# Fv binder against an XRE family transcriptional regulator: mutation walkthrough

The target is an XRE family transcriptional regulator from Candidatus Roizmanbacteria, possibly one domain of the full protein. Regulators of this family typically bind DNA through a helix-turn-helix fold. Everything below, structures and outcomes alike, is computed; nothing here has been measured in an assay.

Target sequence: MVGYKRLTDISGYIKLLFNVRENFFYEKLGNVILRLRENKKLTQEQLCFLCEINRSYLFKIERGLTNPSIKTLSKICKTLRIKICDLIKKI

Starting Fv, VH then VL: VH: DVQLQESGPSLVKPSQTLSLTCSVTGDSITNDAWSWIRKFPGNRLEYMGYVLTKRNIFYNPSLKSRISITRDTSKNQYYLDLNSVTTEDTATYYCANSLGEYWGQGTLVTVSA VL: DIVLTQSPATLSVTPGNSVSLSCRASQSIGDVLHWYQQKSHESPRLLIKFASELESGIPSRFSGSGSGTDFTLSINSVETEDFGMYFCQQVHKLPYTFGGGTKLEIK

Modelled complex:
Amino acid sequence: MVGYKRLTDISGYIKLLFNVRENFFYEKLGNVILRLRENKKLTQEQLCFLCEINRSYLFKIERGLTNPSIKTLSKICKTLRIKICDLIKKI
Amino acid sequence: DVQLQESGPSLVKPSQTLSLTCSVTGDSITNDAWSWIRKFPGNRLEYMGYVLTKRNIFYNPSLKSRISITRDTSKNQYYLDLNSVTTEDTATYYCANSLGEYWGQGTLVTVSA
Amino acid sequence: DIVLTQSPATLSVTPGNSVSLSCRASQSIGDVLHWYQQKSHESPRLLIKFASELESGIPSRFSGSGSGTDFTLSINSVETEDFGMYFCQQVHKLPYTFGGGTKLEIK
């Protein structure tokens, strides 16, 4: 991990990782989110309710059909009680 | 305000390659996966495939190796190439995003000698 | 491939009456089923996502229900603008597949 000092620096670093690592990253990220959600016994509908995100958007994220925003990743991580950096490590 | 528009030839001879373009406005094509769907005479719809990236692509096995879907992010366009067409490929071709929230107007392609 | 069977093939209704359209999947697809309307000379229009979620901008007289293999699209008090073709689509497993359609026509 490159050193950084603020939450905005963390967001910029994650975007850099997405740009440097190929789009396979989003597919693998979606799989990790799916597995974490299922391990918590949550439906997509339940996770969307808790995260305040659109179900179509979560569906696309889990299937690797979109590039999720850092804001959305943060909401998901808070609900699943995992840090963004730990989510990325599982990829 | 996302809009999709198909363009390309309306008539293609058998054994040639059918090539279509979908122009997307109102959003970046990097934000979704983009599909081709066709409707045959008689109202049968077939999902042909999608592209998100060079490495995240799906092609319907019914089309075997005849199909290629590619994109050009600088033009905000994506493309269909269907090789070795026959009269059975005559259909209205639609571009659409992954979940079908947005569709083009459709373009009728006739395959005839 | 997952086969979707729509019935009836044609449904005749007087405006103001309510109708239900059926879609049955050859295997369980959870609730990952979408409904489309297609009028003559138009592209398909998404009505319902995930069996029951009404798409933004679609009139509330449209509703969807079902899960597993049996799904229903309901139109309460059909209006003249509702006549046309209706298709279901499963987005559970690739290749995604469509039903054969139900034509809704004026009685």
């Amino acid at each position: 991990m490159v050193g950084y000092k603020r939450l905005t620096d963390i967001s910029g670093y994650i975007k850099l990782l997405f740009n440097v690592r190929e789009n396979f990253f989003y597919e693998k990220l979606g799989n990790v989110i799916l597995r974490l959600r299922e391990n918590k016994k949550l439906t997509q509908e339940q996770l969307c309710f808790l995260c305040e995100i659109n179900r179509s958007y979560l569906f696309k994220i889990e299937r690797g059909l979109t590039n999720p925003s850092i804001k959305t990743l943060s909401k998901i991580c808070k609900t699943l009680r995992i840090k963004i950096c730990d989510l990325i490590k599982k990829i | 305000d996302v809009q999709l528009q198909e363009s390309g030839p309306s008539l293609v001879k058998p054994s040639q390659t059918l090539s279509l373009t979908c122009s997307v406005t109102g959003d970046s094509i990097t934000n979704d996966a983009w599909s081709w769907i066709r409707k045959f005479p008689g109202n049968r719809l077939e999902y042909m495939g999608y592209v998100l990236t060079k490495r995240n692509i799906f092609y319907n096995p019914s089309l075997k190796s005849r199909i290629s879907i590619t994109r050009d992010t600088s033009k905000n366009q994506y493309y269909l190439d269907l090789n070795s067409v026959t009269t059975e490929d005559t259909a209205t071709y639609y571009c659409a995003n992954s979940l079908g929230e947005y569709w083009g107007q459709g373009t009728l392609v006739t395959v005839s000698a | 491939d997952i086969v979707l069977t729509q019935s009836p093939a044609t449904l005749s209704v007087t405006p103001g009456n309510s109708v239900s359209l059926s879609c049955r999947a050859s295997q369980s697809i959870g609730d990952v089923l979408h409904w489309y309307q297609q009028k003559s000379h138009e592209s398909p229009r998404l009505l319902i996502k995930f069996a029951s979620e009404l798409e933004s901008g679609i009139p509330s007289r449209f509703s969807g229900s079902g899960s597993g293999t049996d799904f229903t699209l309901s139109i309460n008090s059909v209006e003249t603008e509702d006549f046309g073709m209706y298709f279901c689509q499963q987005v559970h497993k690739l290749p995604y597949t469509f039903g054969g359609g139900t034509k809704l026509e004026i009685k």

Residues are numbered sequentially along each chain, not by an antibody scheme.

## The site

The Fv sits on a patch of target helices and the loops beside them. VH covers mostly the loops: Asp32 and Glu101 form salt bridges with target Lys60, Ala33, Tyr50, Leu52 and Ser98 pack on target Leu65, and Asn56 and Arg55 reach target Gly64 and Phe24. VL covers the helical side: Phe50 packs on target Arg55, Ser56 and Phe59, Val32 and Val91 also meet Phe59, and Asp31 forms a salt bridge with target Arg55. Each mutant is compared with the template, meaning the best design so far.

## 1. Serine in place of VL Gly30

VL Gly30 lies in CDR-L1 and has no steady contact with the target. The mutation adds a small polar side chain. Predicted affinity is essentially unchanged, and the template stays as it was. Ser30 finds no steady contact either, which probably explains the flat result.

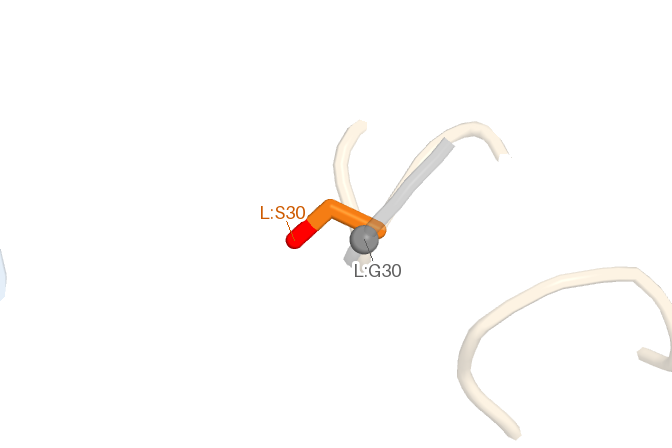
Serine in place of VL Gly30, with the old side chain in gray and the new one in orange; no target residue is close enough to be drawn. Each close-up shows one of several predicted models, with close polar atoms joined by dashes; the description keeps to bonds found in a majority of the models.

## 2. Asparagine in place of VL Val91

VL Val91, in CDR-L3, packs on target Phe59, and its backbone hydrogen-bonds to target Arg63. The mutant performs on a par with the template in silico, so valine stays. Asn91 keeps both contacts. The two side chains are similar in size, which may be why the swap from greasy to polar costs so little.

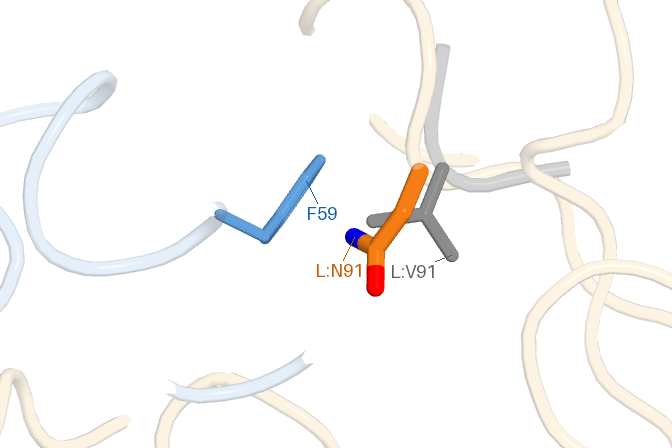
Asparagine in place of VL Val91, beside target Phe59.

## 3. Glutamine in place of VL Phe50

VL Phe50, in CDR-L2, lays its aromatic ring against target Arg55, Ser56 and Phe59. The mutation is computed to be strongly unfavorable, and phenylalanine is kept. The model offers no trustworthy placement for this mutant, so its contacts can't be read. A likely reason is that glutamine, polar and without a ring, can't replace the aromatic surface.

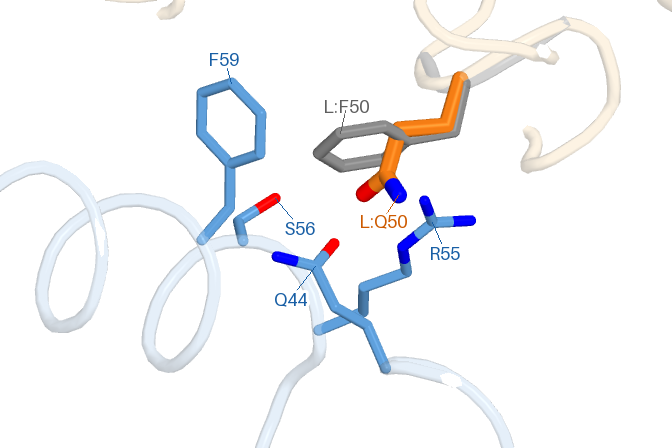
Glutamine in place of VL Phe50, laid onto the earlier design's pose, near target Gln44, Arg55, Ser56 and Phe59.

## 4. Histidine in place of VH Thr30 and glycine in place of VH Asp32

Both positions are in CDR-H1. The backbone of VH Thr30 hydrogen-bonds to target Asn67, while VH Asp32 packs on target Lys60 and forms a salt bridge with it. The double mutant underperforms the template in silico, and neither mutation is carried forward. His30 keeps the backbone bond and adds a side-chain hydrogen bond to Asn67, but Gly32 is left with only faint contact with target Leu65 and Thr66. Losing the negative charge opposite Lys60 probably hurts, though the pair doesn't separate the two effects.

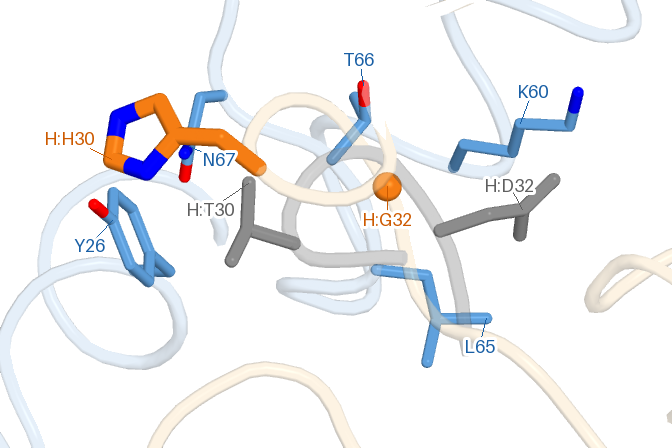
Histidine in place of VH Thr30 and glycine in place of VH Asp32, near target Tyr26, Lys60, Leu65, Thr66 and Asn67.

## 5. Lysine in place of VH Arg55

VH Arg55, in CDR-H2, packs on target Phe24. Swapping one long, positively charged side chain for another is predicted to leave binding about where it was, and arginine stays. Lys55 packs on neighboring target Asn23 instead. The similar character of the two side chains fits the neutral outcome.

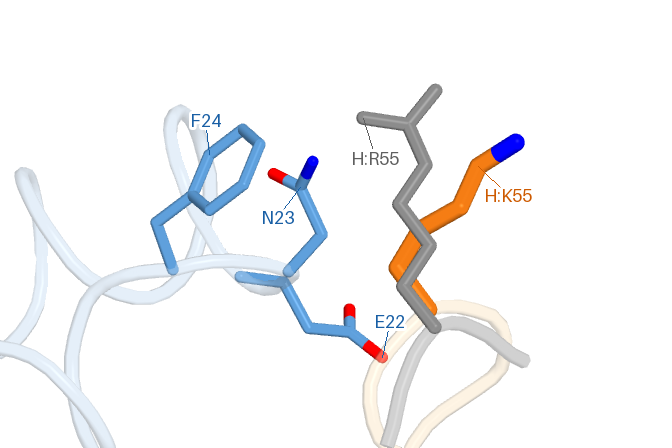
Lysine in place of VH Arg55, near target Glu22, Asn23 and Phe24.

## 6. Glutamic acid in place of VL Val32

VL Val32, in CDR-L1, packs on target Phe59, with positively charged target Arg63 nearby. This mutation is predicted to boost binding, and Glu32 becomes part of the template. The new side chain still packs on Phe59 and also forms a salt bridge with Arg63. That added charge pairing is the likely source of the gain.

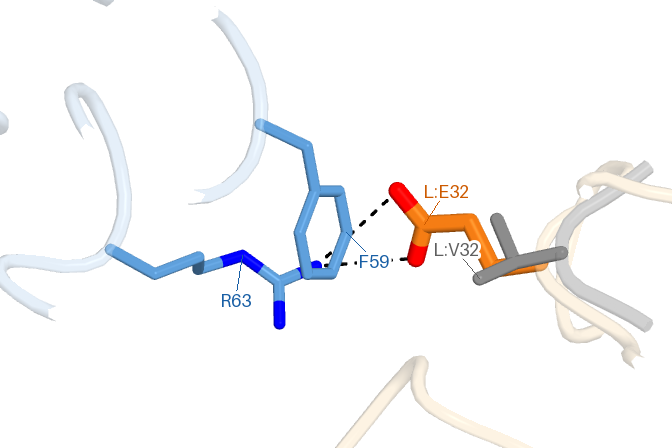
Glutamic acid in place of VL Val32, near target Phe59 and Arg63.

## 7. Arginine in place of VL Gly30 and isoleucine in place of VL Val91

VL Gly30 still has no steady contact, and VL Val91 still packs on target Phe59 while its backbone bonds to Arg63. The double mutant outperforms the template in silico, and both mutations are carried forward. Ile91 keeps the contacts valine had, with a slightly larger greasy side chain. Arg30 ends up close to target Arg63, a like charge that would not be expected to help. The extra bulk of isoleucine is therefore the more plausible contributor, but this mutant can't prove it.

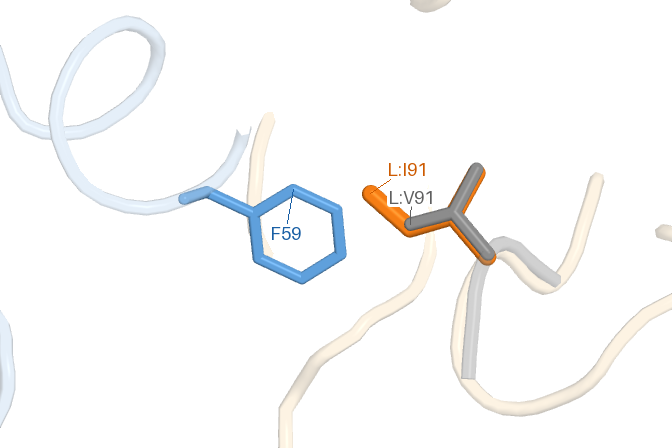
Isoleucine in place of VL Val91, beside target Phe59.

## 8. Glycine in place of VL Phe50

VL Phe50 holds the same contacts as before, with target Arg55, Ser56 and Phe59. Removing its side chain is predicted to diminish binding severely, so phenylalanine remains. Gly50 has no steady contact with the target. Changes spread beyond it: VL Lys49 loses its hydrogen bond to target Ser56, and VL Arg30 now forms a salt bridge with target Glu38. The new charge pair evidently doesn't make up for the missing ring.

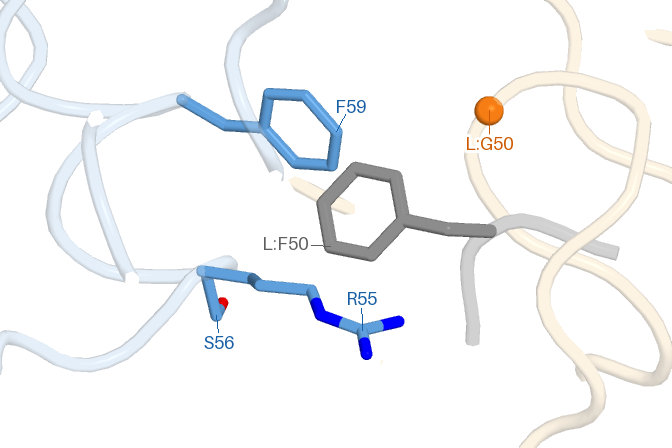
Glycine in place of VL Phe50, near target Arg55, Ser56 and Phe59.

## 9. Phenylalanine in place of VH Leu52 and tyrosine in place of VL Arg30

VH Leu52, in CDR-H2, packs on target Tyr26, Leu65 and Thr66. VL Arg30 sits near the like charge of target Arg63. Predicted affinity for the double mutant is level with the template, and neither mutation is kept. Phe52 retains the old contacts and adds target Gly64, while VH Asn56 gains a hydrogen bond to target Glu27. On the other side, VH Ser98 no longer packs on Leu65, and Tyr30 has no steady contact. Gains and losses may simply cancel, and the two mutations can't be judged separately.

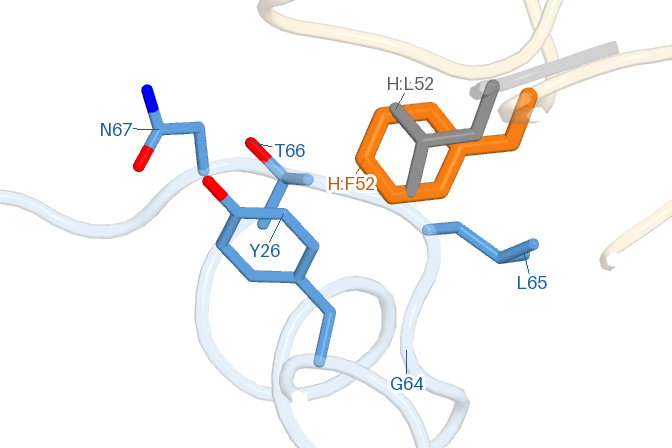
Phenylalanine in place of VH Leu52, near target Tyr26, Gly64, Leu65, Thr66 and Asn67.

## 10. Glycine in place of VH Arg55

In the current template, VH Arg55 packs on target Asn23. Replacing it with glycine is computed to be favorable, and Gly55 joins the template. The long side chain gives way to a backbone-to-backbone hydrogen bond with target Phe24. Next to it, VH Asn56 now packs on Phe24, and its side chain hydrogen-bonds to the backbone of target Phe25 and Tyr26. Glycine's small size probably lets the loop and the target come together this way.

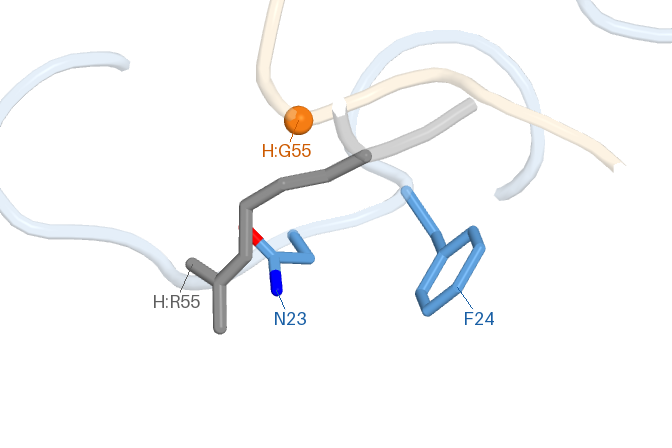
Glycine in place of VH Arg55, near target Asn23 and Phe24.

## 11. Glutamine in place of VL Glu32 and glutamic acid in place of VL His92

VL Glu32 packs on target Phe59 and forms a salt bridge with target Arg63. The backbone of VL His92, in CDR-L3, hydrogen-bonds to the same arginine. Predicted affinity is lower for the double mutant, and the template is unchanged. Gln32 still packs on Phe59 but has no charge to offer Arg63. Glu92 keeps the backbone bond and forms a salt bridge with Arg63 itself. Moving the negative charge from one position to the other seems a poor exchange, though the contacts don't show why.

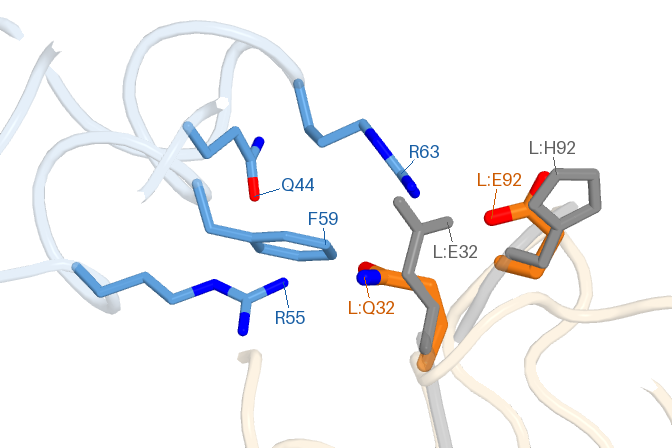
Glutamine in place of VL Glu32 and glutamic acid in place of VL His92, near target Gln44, Arg55, Phe59 and Arg63.

## 12. Arginine in place of VH Ser98

VH Ser98, in CDR-H3, is a small residue packed on target Leu65. Arginine here is predicted to diminish binding sharply, and serine stays. No reliable placement emerges for this mutant, so any reason is tentative: a long, charged side chain probably doesn't fit where a small one sat against a greasy residue.

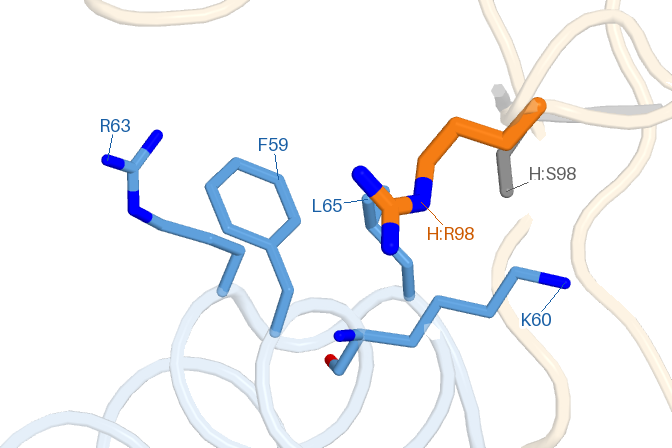
Arginine in place of VH Ser98, laid onto the earlier design's pose, near target Phe59, Lys60, Arg63 and Leu65.

## 13. Tryptophan in place of VL Glu32

VL Glu32 again starts out packed on target Phe59 and paired with target Arg63. The tryptophan mutant falls far below the template in silico, and Glu32 is retained. Trp32 does pack on both Phe59 and Arg63, but the salt bridge is gone. Contact from a large aromatic ring apparently can't stand in for the charge, and its bulk may add to the problem.

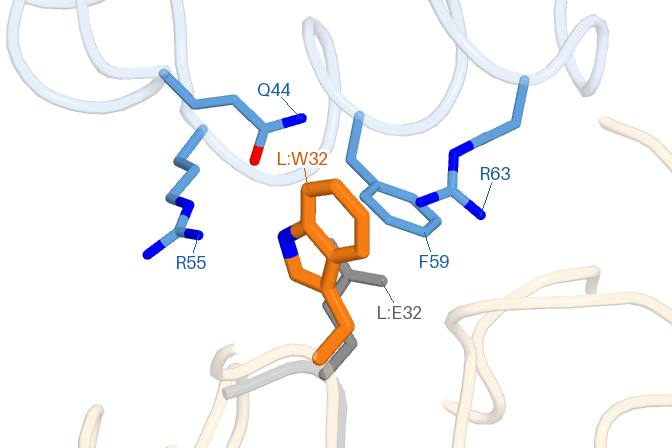
Tryptophan in place of VL Glu32, near target Gln44, Arg55, Phe59 and Arg63.

## 14. Serine in place of VH Asp32 and valine in place of VH Ala33

VH Asp32 forms its salt bridge with target Lys60. Beside it, VH Ala33 packs on target Leu65 and shares a backbone-to-backbone hydrogen bond with it. Together the mutations are computed to be highly unfavorable, and both are dropped. Ser32 makes only slight contact with Leu65, and Val33 packs there without the backbone bond. VH Asn56 also loses its contacts with target Phe24, Phe25 and Tyr26. Loss of charge at 32 and added bulk at 33 are both plausible causes, and this mutant doesn't divide the blame.

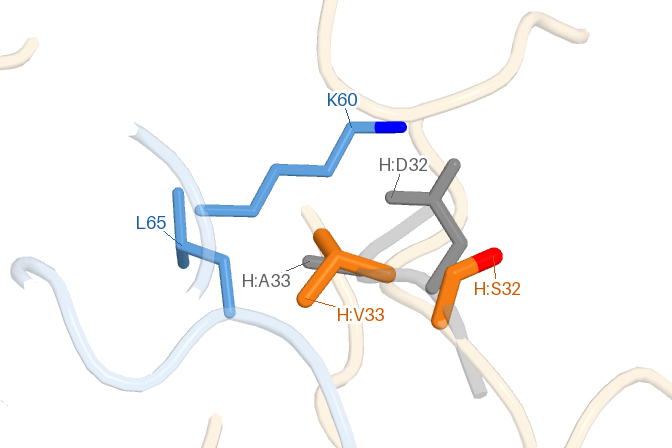
Serine in place of VH Asp32 and valine in place of VH Ala33, near target Lys60 and Leu65.

## 15. Alanine in place of VL Ile91

VL Ile91 packs on target Phe59, and its backbone bonds to target Arg63. Trimming it to alanine gives a lower predicted affinity, and isoleucine holds its place. Ala91 keeps both contacts in kind, so the loss probably reflects a smaller side chain covering less of Phe59.

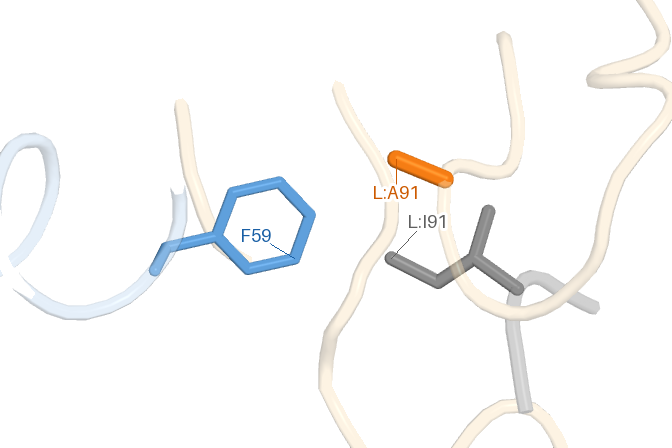
Alanine in place of VL Ile91, beside target Phe59.

## 16. Glycine in place of VL Ile91

The same residue, with the same contacts, now loses its side chain altogether. The mutant underperforms by a wide margin in silico, and Ile91 stays. The model gives no dependable placement to read. With no side chain, glycine has nothing to set against Phe59, and the extra flexibility it brings may also hurt.

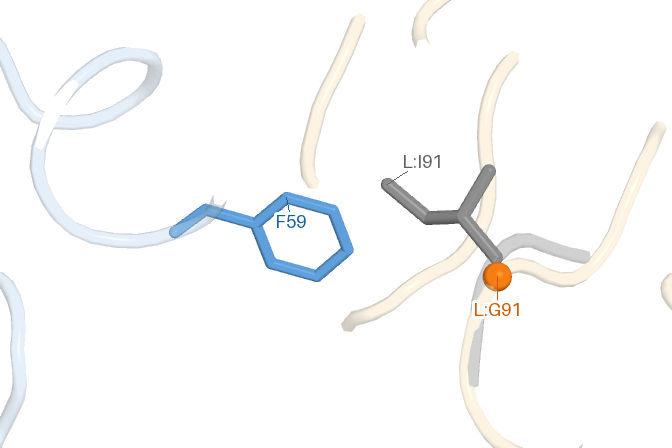
Glycine in place of VL Ile91, beside target Phe59.

## Final design

The best design carries Arg30, Glu32 and Ile91 in VL and Gly55 in VH. Its predicted affinity is far higher than that of the starting Fv, and its modelled interface is well defined.

Final Fv, VH then VL: VH: DVQLQESGPSLVKPSQTLSLTCSVTGDSITNDAWSWIRKFPGNRLEYMGYVLTKGNIFYNPSLKSRISITRDTSKNQYYLDLNSVTTEDTATYYCANSLGEYWGQGTLVTVSA VL: DIVLTQSPATLSVTPGNSVSLSCRASQSIRDELHWYQQKSHESPRLLIKFASELESGIPSRFSGSGSGTDFTLSINSVETEDFGMYFCQQIHKLPYTFGGGTKLEIK

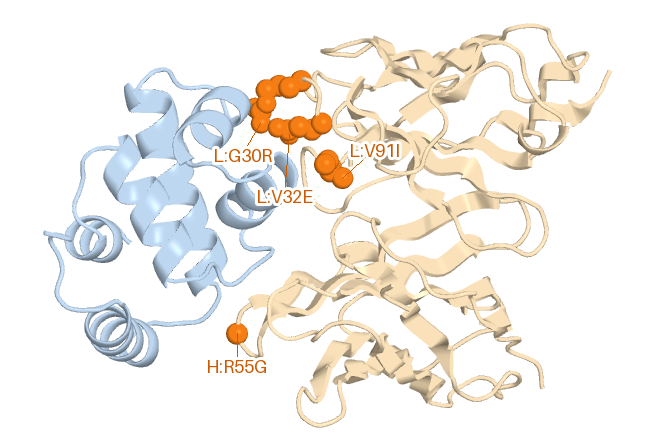
The whole final complex, with the target in pale blue, the binder in pale orange and the side chains that differ from the start as orange spheres.

## What this target wants from a binder

On the VL side, the predictions favor a greasy and aromatic surface around target Phe59, with one well-placed negative charge. Position 50 wants phenylalanine; both a polar and an empty replacement fail badly. Position 91 wants a side chain of at least valine's size: asparagine matches valine, alanine is worse than isoleucine, and glycine is much worse. Position 32 favors glutamic acid, which touches Phe59 and pairs with target Arg63. Tryptophan is a poor substitute there, and glutamine fared worse in a mutant that also changed position 92. Position 30 looks tolerant, and the value of its arginine remains unproven.

On the VH side, the predictions favor keeping Asp32 opposite target Lys60. Both mutants lacking it did worse, though each carried a second mutation. Ala33 and Ser98 are small residues against target Leu65; arginine at 98 is best avoided, and valine at 33 is suspect. Position 55 favors glycine, which brings the backbone close to target Phe24 and leaves Asn56 to bond with the neighboring backbone. In short, the modelled site rewards snug loops, a filled surface over Phe59 and negative charges facing Lys60 and Arg63, and it penalizes bulk or lost charge at those close contacts.